# Fitting a nanobody to a Burkholderiaceae protein-tyrosine-phosphatase

The surface that this nanobody covered on its target, a protein-tyrosine-phosphatase from Burkholderiaceae, consisted mostly of loops, with some helix alongside. It mixed small and hydrophobic residues with positively charged arginines.

Target sequence: MMKRILVVCTGNVCRSPAAQALLARALPGCTVESAGIAAIGGMAIDPVMNDLLTARGFDWATHRARRTDDGICRWADLIFVMETMHRHVIERTYPTARGRVYRLAERYQTDVPDPYRRSRHVYEYAMRLIEHGVADWSARIATFEQNRPRRPGAGADMPDHLQ

Starting nanobody: EVQLLESGGGEVQPGGSLRLSCAASGFTGENPGDSWYRQAPGKQREWVSTIMRSGYTYYAESVKGRFTISRDNAKNTLYLQMSSLRAEDTAVYYCAKHVLRWDSDIGGYILIDYWGQGTLVTVKP

Folding the sequences together gives this model.
């Protein structure tokens, strides 16, 4: 039941709103939310990131930053983070999230770097990593649902690399 | 103990100006940014502006070009210069200080918000 997805970065104004937009498009059967471990509530999306999203056909001007809390972490079936440090913070702060937290660019064995207040090139690089991570995870989630066994009385396991 | 005291509110005609102040005391720790929020009667509190530790400033679209946030670190005071005021700017204005605090039970930093009691701004119809 991979219906509710949370995407987390630090401020919820750059990486996680972008990943939210891309995941929501790739997985229309899922509800995708975003948050930041140190977000200042109510802040709008970063203008450079919004330009990149607008170029990709999104309208994210109404995004408002929100801080992670126990409720949103419990709500999620799956939590994607940008950095290994984000996973550490989430799992220590909200122990019930253990086993449900994955780095978005894990297939590429890298963090998605924080582009905030860096050159546009850094924003574009972060966006490409986000796009690649979204494509990888959305395909894996779709494969998991297609290969889900019919229930004679037991649920399906997550694919190994999703753990 | 951290205390935040807003001042500078009052009644003003449309198109007028006000300068709000928020004096902070008792604060220690890392402070990534300070913000102004407002709450109109019967509405939810809404974000107005943030100034980051770095000095970068951010504004809600509804106030961009009319309001200016600034900070005097020597006086530990946050300001909001409001101009071209409109009736829809009528609200109680709150300052907020965002502070990273180490939490030993969690073994990590958490972000804590400290709030003032608010100052009323009324823009006459």
């Amino acid at each position: 039941m991979m219906k509710r997805i949370l995407v987390v970065c630090t401020g919820n104004v750059c990486r996680s709103p972008a990943a939210q937009a891309l995941l929501a498009r790739a997985l229309p059967g899922c509800t995708v939310e975003s948050a930041g471990i140190a977000a200042i509530g109510g802040m709008a999306i970063d203008p450079v990131m919004n330009d990149l999203l607008t170029a990709r056909g999104f309208d994210w001007a109404t995004h408002r930053a929100r801080r992670t809390d126990d409720g949103i972490c419990r709500w999620a079936d799956l939590i994607f983070v940008m950095e290994t440090m984000h996973r550490h913070v989430i799992e220590r702060t909200y122990p019930t999230a253990r086993g449900r937290v994955y780095r978005l660019a894990e297939r590429y064995q890298t963090d998605v770097p924080d582009p905030y207040r860096r050159s546009r090139h850094v924003y574009e690089y972060a966006m490409r990593l986000i796009e690649h991570g979204v494509a990888d995870w959305s395909a894996r989630i779709a494969t998991f649902e297609q290969n889900r066994p019919r229930r004679p009385g037991a649920g399906a396991d997550m694919p190994d690399h999703l753990q | 103990e951290v205390q935040l005291l807003e001042s500078g509110g009052g009644e003003v005609q449309p198109g007028g100006s006000l300068r709000l102040s928020c004096a902070a005391s008792g604060f220690t720790g890392e402070n990534p940014g300070d913000s102004w929020y407002r709450q109109a009667p019967g509405k939810q509190r809404e974000w107005v502006s943030t100034i980051m530790r770095s000095g970068y400033t951010y504004y809600a679209e509804s106030v961009k070009g009319r309001f200016t946030i600034s900070r005097d670190n020597a006086k530990n005071t946050l300001y909001l210069q409001m101009s071209s005021l409109r009736a829809e700017d009528t609200a109680v204005y709150y300052c907020a200080k965002h502070v990273l605090r180490w939490d030993s039970d969690i073994g990590g930093y958490i972000l804590i918000d400290y709030w003032g009691q608010g100052t009323l701004v009324t823009v006459k119809p």

Residues are numbered sequentially along each chain, rather than by an antibody scheme. Each round mutated the running best and was compared with it. Every structure, and every gain, loss or unchanged result, was computed rather than measured.

## 1. Isoleucine 106 to leucine

The nanobody's Ile106, in CDR3, rested against target Arg92 and Thr93, and its backbone hydrogen-bonded to Arg92. Leucine was predicted to impair binding. It only grazed both residues and lost the hydrogen bond, suggesting that isoleucine's branching fitted this helix better.

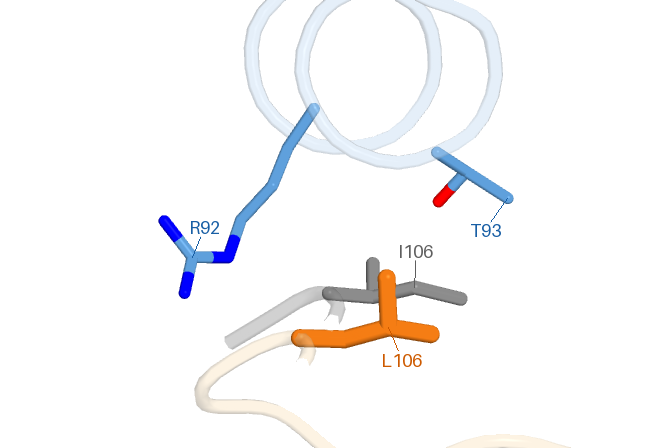
Isoleucine 106 (gray) to leucine (orange), with target Arg92 and Thr93 in blue. Only one of the repeated predictions is pictured each time, with dashes for its possible hydrogen bonds; the text goes by what most predictions agree on, which may be fewer bonds.

## 2. Histidine 98 to tryptophan

His98, early in CDR3, packed against Ile40 in a target loop. Tryptophan was predicted to impair binding severely. No reliable pose emerged, perhaps because the double ring needed more room than the site offered.

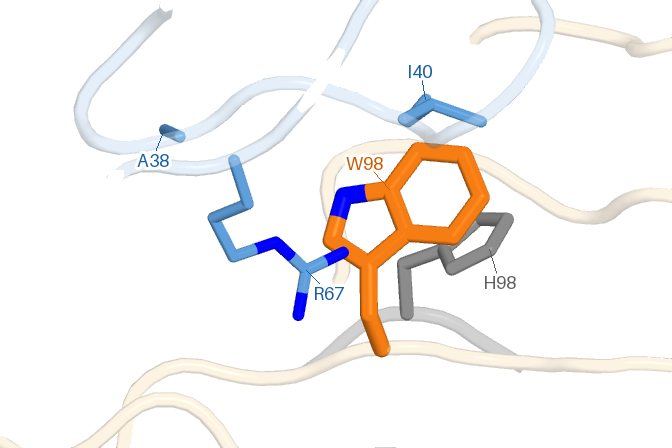
Histidine 98 to tryptophan, overlaid on the earlier pose with target Ala38, Ile40 and Arg67.

## 3. Tyrosine 56 to serine

In CDR2, Tyr56 lay against target Arg117. Shrinking it to serine greatly impaired predicted binding and left the nanobody's placement uncertain. In this version of the nanobody, the ring may have supplied much of the hold on Arg117.

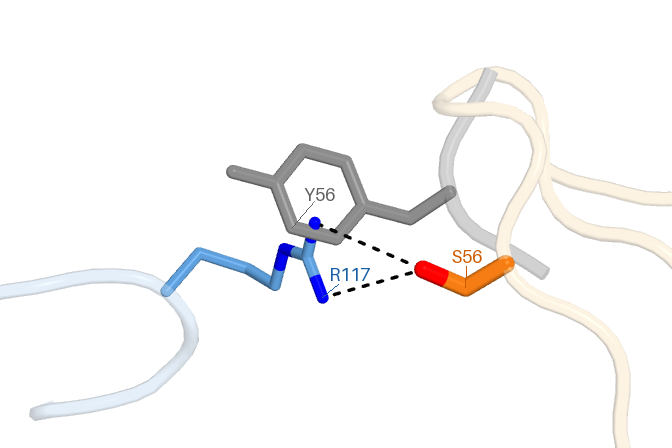
Tyrosine 56 to serine, beside target Arg117.

## 4. Histidine 98 to phenylalanine

Phenylalanine replaced the histidine that touched target Ile40. The mutation was predicted to impair binding sharply, and no dependable pose was found. Phenylalanine is only modestly larger, so histidine's polar nitrogens or exact shape may have mattered.

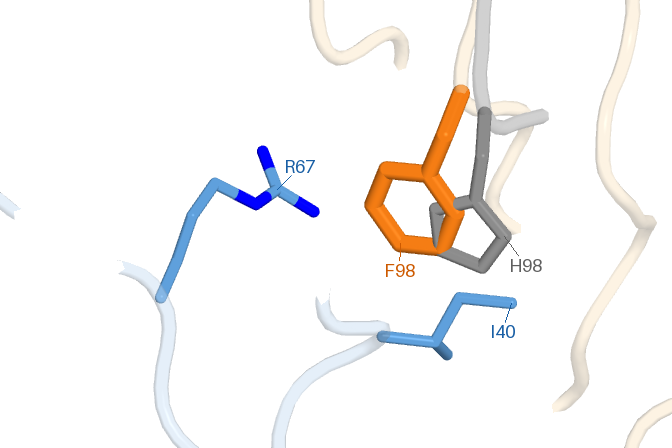
Histidine 98 to phenylalanine, overlaid on the earlier pose with target Ile40 and Arg67.

## 5. Serine 54 to aspartate and tyrosine 56 to phenylalanine

Both CDR2 residues met target Arg117, Ser54 through a hydrogen bond and Tyr56 through packing. Together, the mutations were predicted to improve binding, and the variant became the running best.

Asp54 packed against Arg117 and formed a salt bridge with it, while Phe56 preserved the ring contact. Elsewhere, the nanobody's Ile106 stopped packing against target Arg92. The new charge pair plausibly helped, but neither mutation was tried alone.

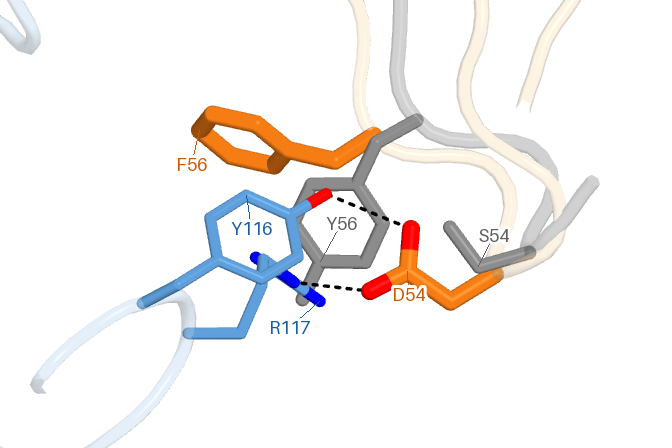
Serine 54 to aspartate and tyrosine 56 to phenylalanine, with target Tyr116 and Arg117.

## 6. Histidine 98 to glutamate

This mutation exchanged the ring next to target Ile40 for a flexible, acidic side chain. Predicted binding was heavily impaired, with no trustworthy pose. Burying a charge against hydrophobic isoleucine would probably have been costly.

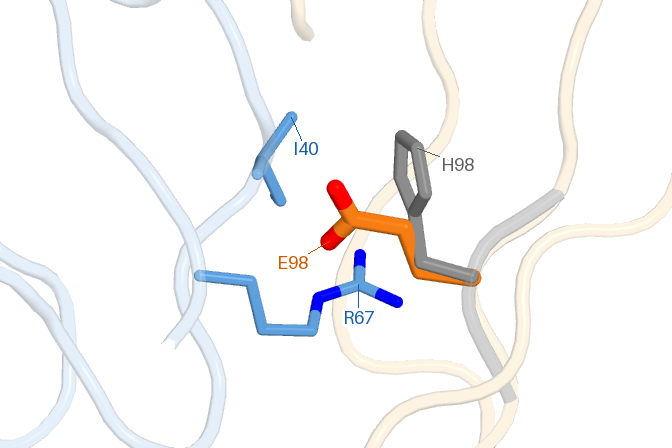
Histidine 98 to glutamate, overlaid on the earlier pose with target Ile40 and Arg67.

## 7. Leucine 111 to lysine and aspartate 113 to phenylalanine

In CDR3, Leu111 nestled against target Ala38 and Arg67 and hydrogen-bonded to Arg67 through its backbone. The nanobody's Asp113 formed a salt bridge with the same arginine. The pair of mutations was predicted to impair binding greatly.

The complex could not be modelled with confidence. Removing an acid and adding a positive charge near Arg67 could both have hurt, and their effects could not be separated.

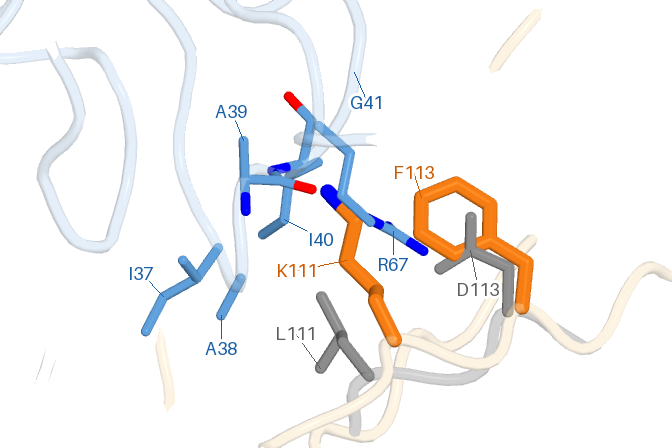
Leucine 111 to lysine and aspartate 113 to phenylalanine, overlaid on the earlier pose with target Ile37 through Gly41 and Arg67.

## 8. Aspartate 113 to tyrosine

Here Asp113, the charge partner of target Arg67, changed alone. A large impairment of binding was predicted. The nanobody adopted a different pose, in which Tyr113 packed against target Glu83 and hydrogen-bonded to it. The salt bridge had probably helped anchor the original arrangement.

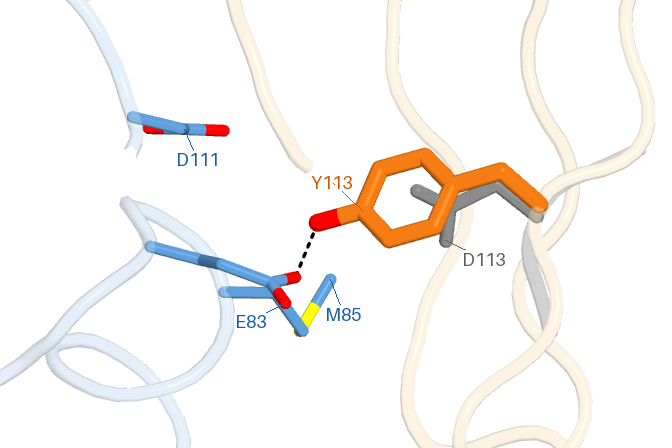
Aspartate 113 to tyrosine, with the old binder overlaid on the new pose near target Glu83, Met85 and Asp111.

## 9. Tyrosine 58 to leucine

Tyr58 of CDR2 touched both Met43 and Tyr116 of the target. With leucine there, computed binding was badly impaired and no convincing pose remained. A shorter, nonaromatic side chain may have been unable to span the two target loops.

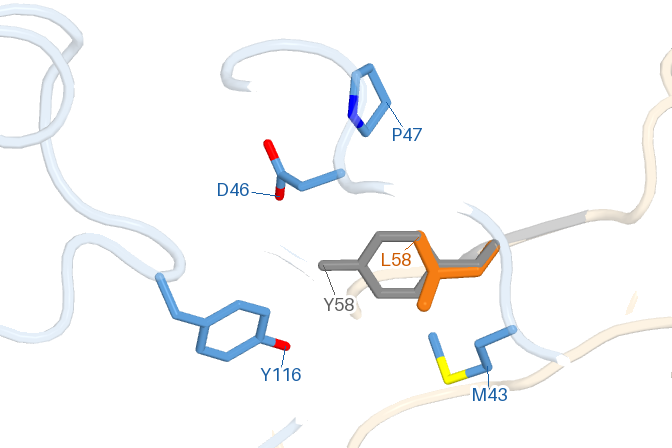
Tyrosine 58 to leucine, overlaid on the earlier pose with target Met43, Asp46, Pro47 and Tyr116.

## 10. Glycine 107 to arginine

Gly107 in CDR3 only brushed target Arg92. Arginine was predicted to leave binding about the same, so glycine stayed. The new side chain brought its positive charge close to Arg92, but flexibility or surrounding water may have softened the repulsion.

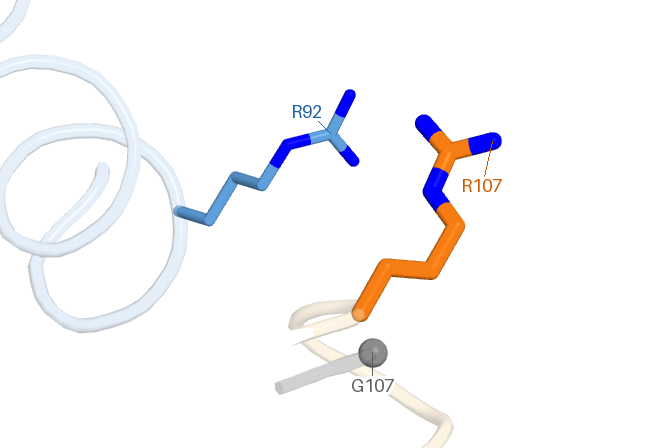
Glycine 107 to arginine, near target Arg92.

## 11. Proline 32 to tyrosine

Pro32, in CDR1, had no consistent contact with the target. Tyrosine was predicted to improve binding and joined the running best. Its ring reached target Ile40, probably burying more of that hydrophobic side chain.

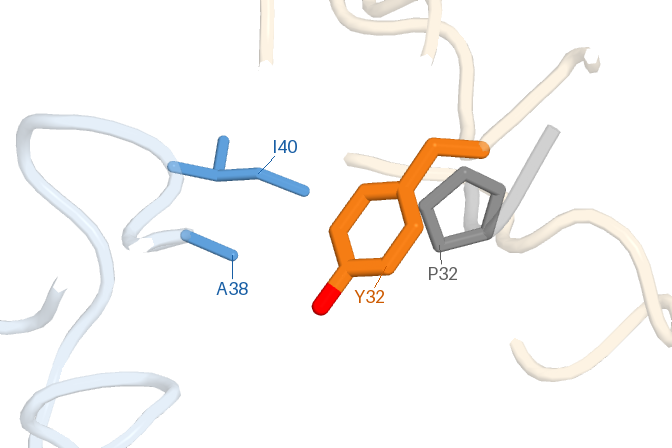
Proline 32 to tyrosine, with target Ala38 and Ile40.

## 12. Glutamate 30 to asparagine and phenylalanine 56 to arginine

Glu30 in CDR1 made no lasting target contact, while Phe56 leaned on target Arg117. Predicted binding was essentially unchanged, and neither mutation was kept. Asn30 likewise found no steady partner. Arg56 packed against target Tyr116 and Arg117, its flat end perhaps standing in for the ring despite the like charges.

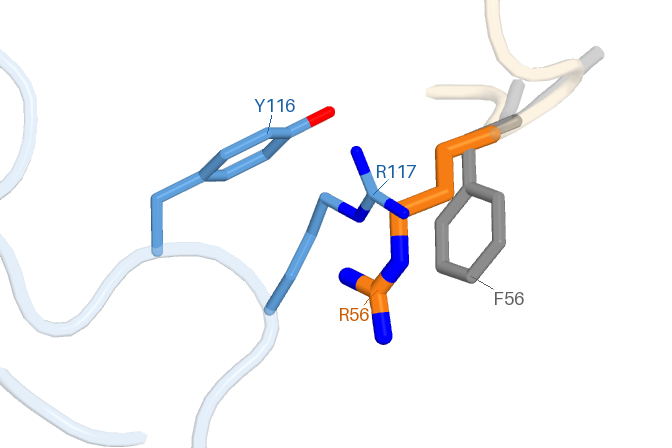
Phenylalanine 56 to arginine, with target Tyr116 and Arg117.

## 13. Phenylalanine 56 to serine

This mutation removed the ring lying against target Arg117. It was predicted to have little effect on binding, and the running best kept Phe56.

Ser56 still touched Arg117 and added a hydrogen bond to it. Serine had fared far worse in round 3, before the nanobody carried Asp54 and Tyr32. Their added contacts may have made the ring dispensable.

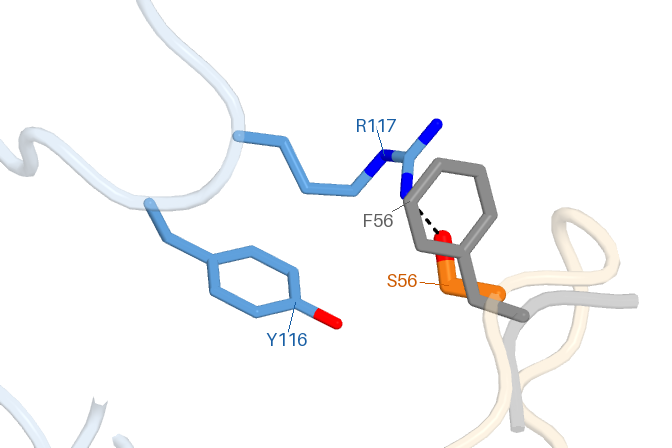
Phenylalanine 56 to serine, with target Tyr116 and Arg117.

## 14. Leucine 111 to aspartate

Leu111, which sat against target Ala38 and Arg67, now changed on its own. Aspartate was predicted to impair binding severely. The pose changed, and the new acid formed a salt bridge with target Arg118. The original site apparently needed leucine's nonpolar bulk, even with an arginine close by.

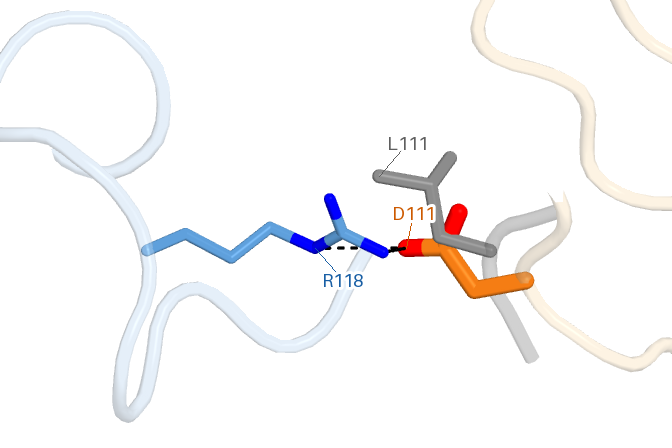
Leucine 111 to aspartate, with the old binder overlaid on the new pose near target Arg118.

## 15. Glycine 108 to tyrosine

Gly108 in CDR3 lacked a steady partner on the target. Tyrosine improved predicted binding and was carried into the running best. It settled against Met85 and Val89 on the target's helical surface, likely extending the interface over a hydrophobic patch that glycine could not reach.

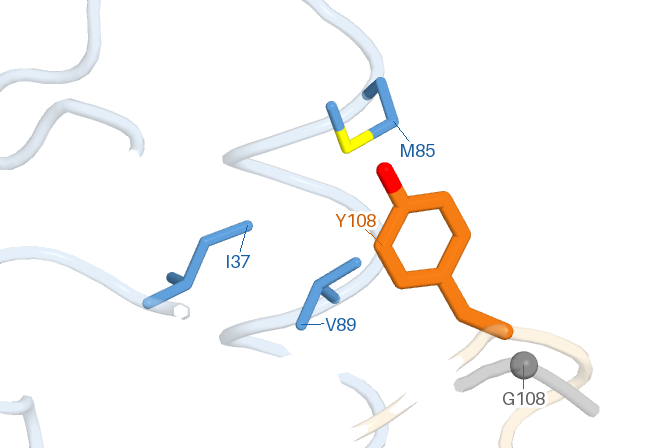
Glycine 108 to tyrosine, with target Ile37, Met85 and Val89.

## 16. Tyrosine 58 to tryptophan and aspartate 113 to serine

Tyr58 packed against target Met43 and Tyr116 and hydrogen-bonded to the latter, while Asp113 paired with target Arg67. Changing both was predicted to impair binding strongly.

The pose shifted, with Trp58 contacting target Val13, Met43, Asp46 and Tyr116 but making no hydrogen bond. Ser113 scarcely reached Arg67, and the nanobody's Met52 lost its packing against target Ile40. The larger ring, the missing salt bridge or both could have been responsible.

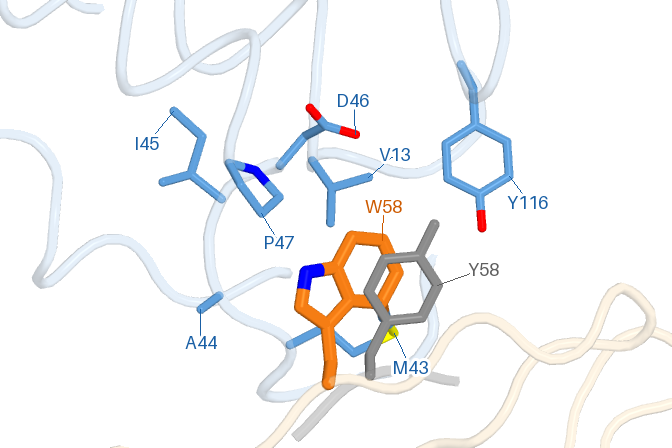
Tyrosine 58 to tryptophan, with target residues including Val13, Met43, Asp46 and Tyr116.

## What this target wants from a binder

The best design overall came from round 15 and carried Tyr32, Asp54, Phe56 and Tyr108. Together, these were predicted to improve binding greatly over the start, with a confidently modelled interface.

Final nanobody: EVQLLESGGGEVQPGGSLRLSCAASGFTGENYGDSWYRQAPGKQREWVSTIMRDGFTYYAESVKGRFTISRDNAKNTLYLQMSSLRAEDTAVYYCAKHVLRWDSDIGYYILIDYWGQGTLVTVKP

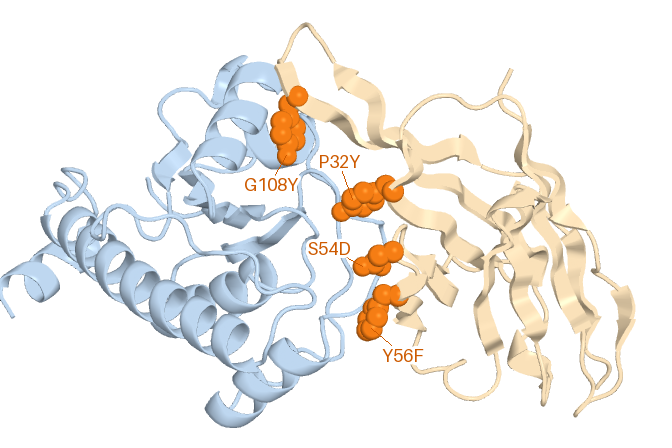
The final complex, with the target pale blue, the nanobody pale orange and side chains that differ from the start as orange spheres.

The predictions favored close packing around the target loop from Ala38 to Met43. The nanobody's Tyr32, Met52 and His98 covered Ile40, its framework Tyr37 hydrogen-bonded to the Gly41 backbone, and its Trp47, Thr50 and Tyr58 met Met43. On the helical surface, they favored the nanobody's branched Ile106 against target Arg92 and its aromatic Tyr108 against target Met85 and Val89.

They also favored giving each of two target arginines an acid and a packing neighbor: Asp113 and Leu111 for Arg67, and Asp54 and Phe56 for Arg117. Nanobody position 56 tolerated other side chains once Asp54 and Tyr32 were present.

The predictions argued against a larger ring or an acid at nanobody position 98, leucine at 58 or 106, a charge at 111, and loss of the acid at 113.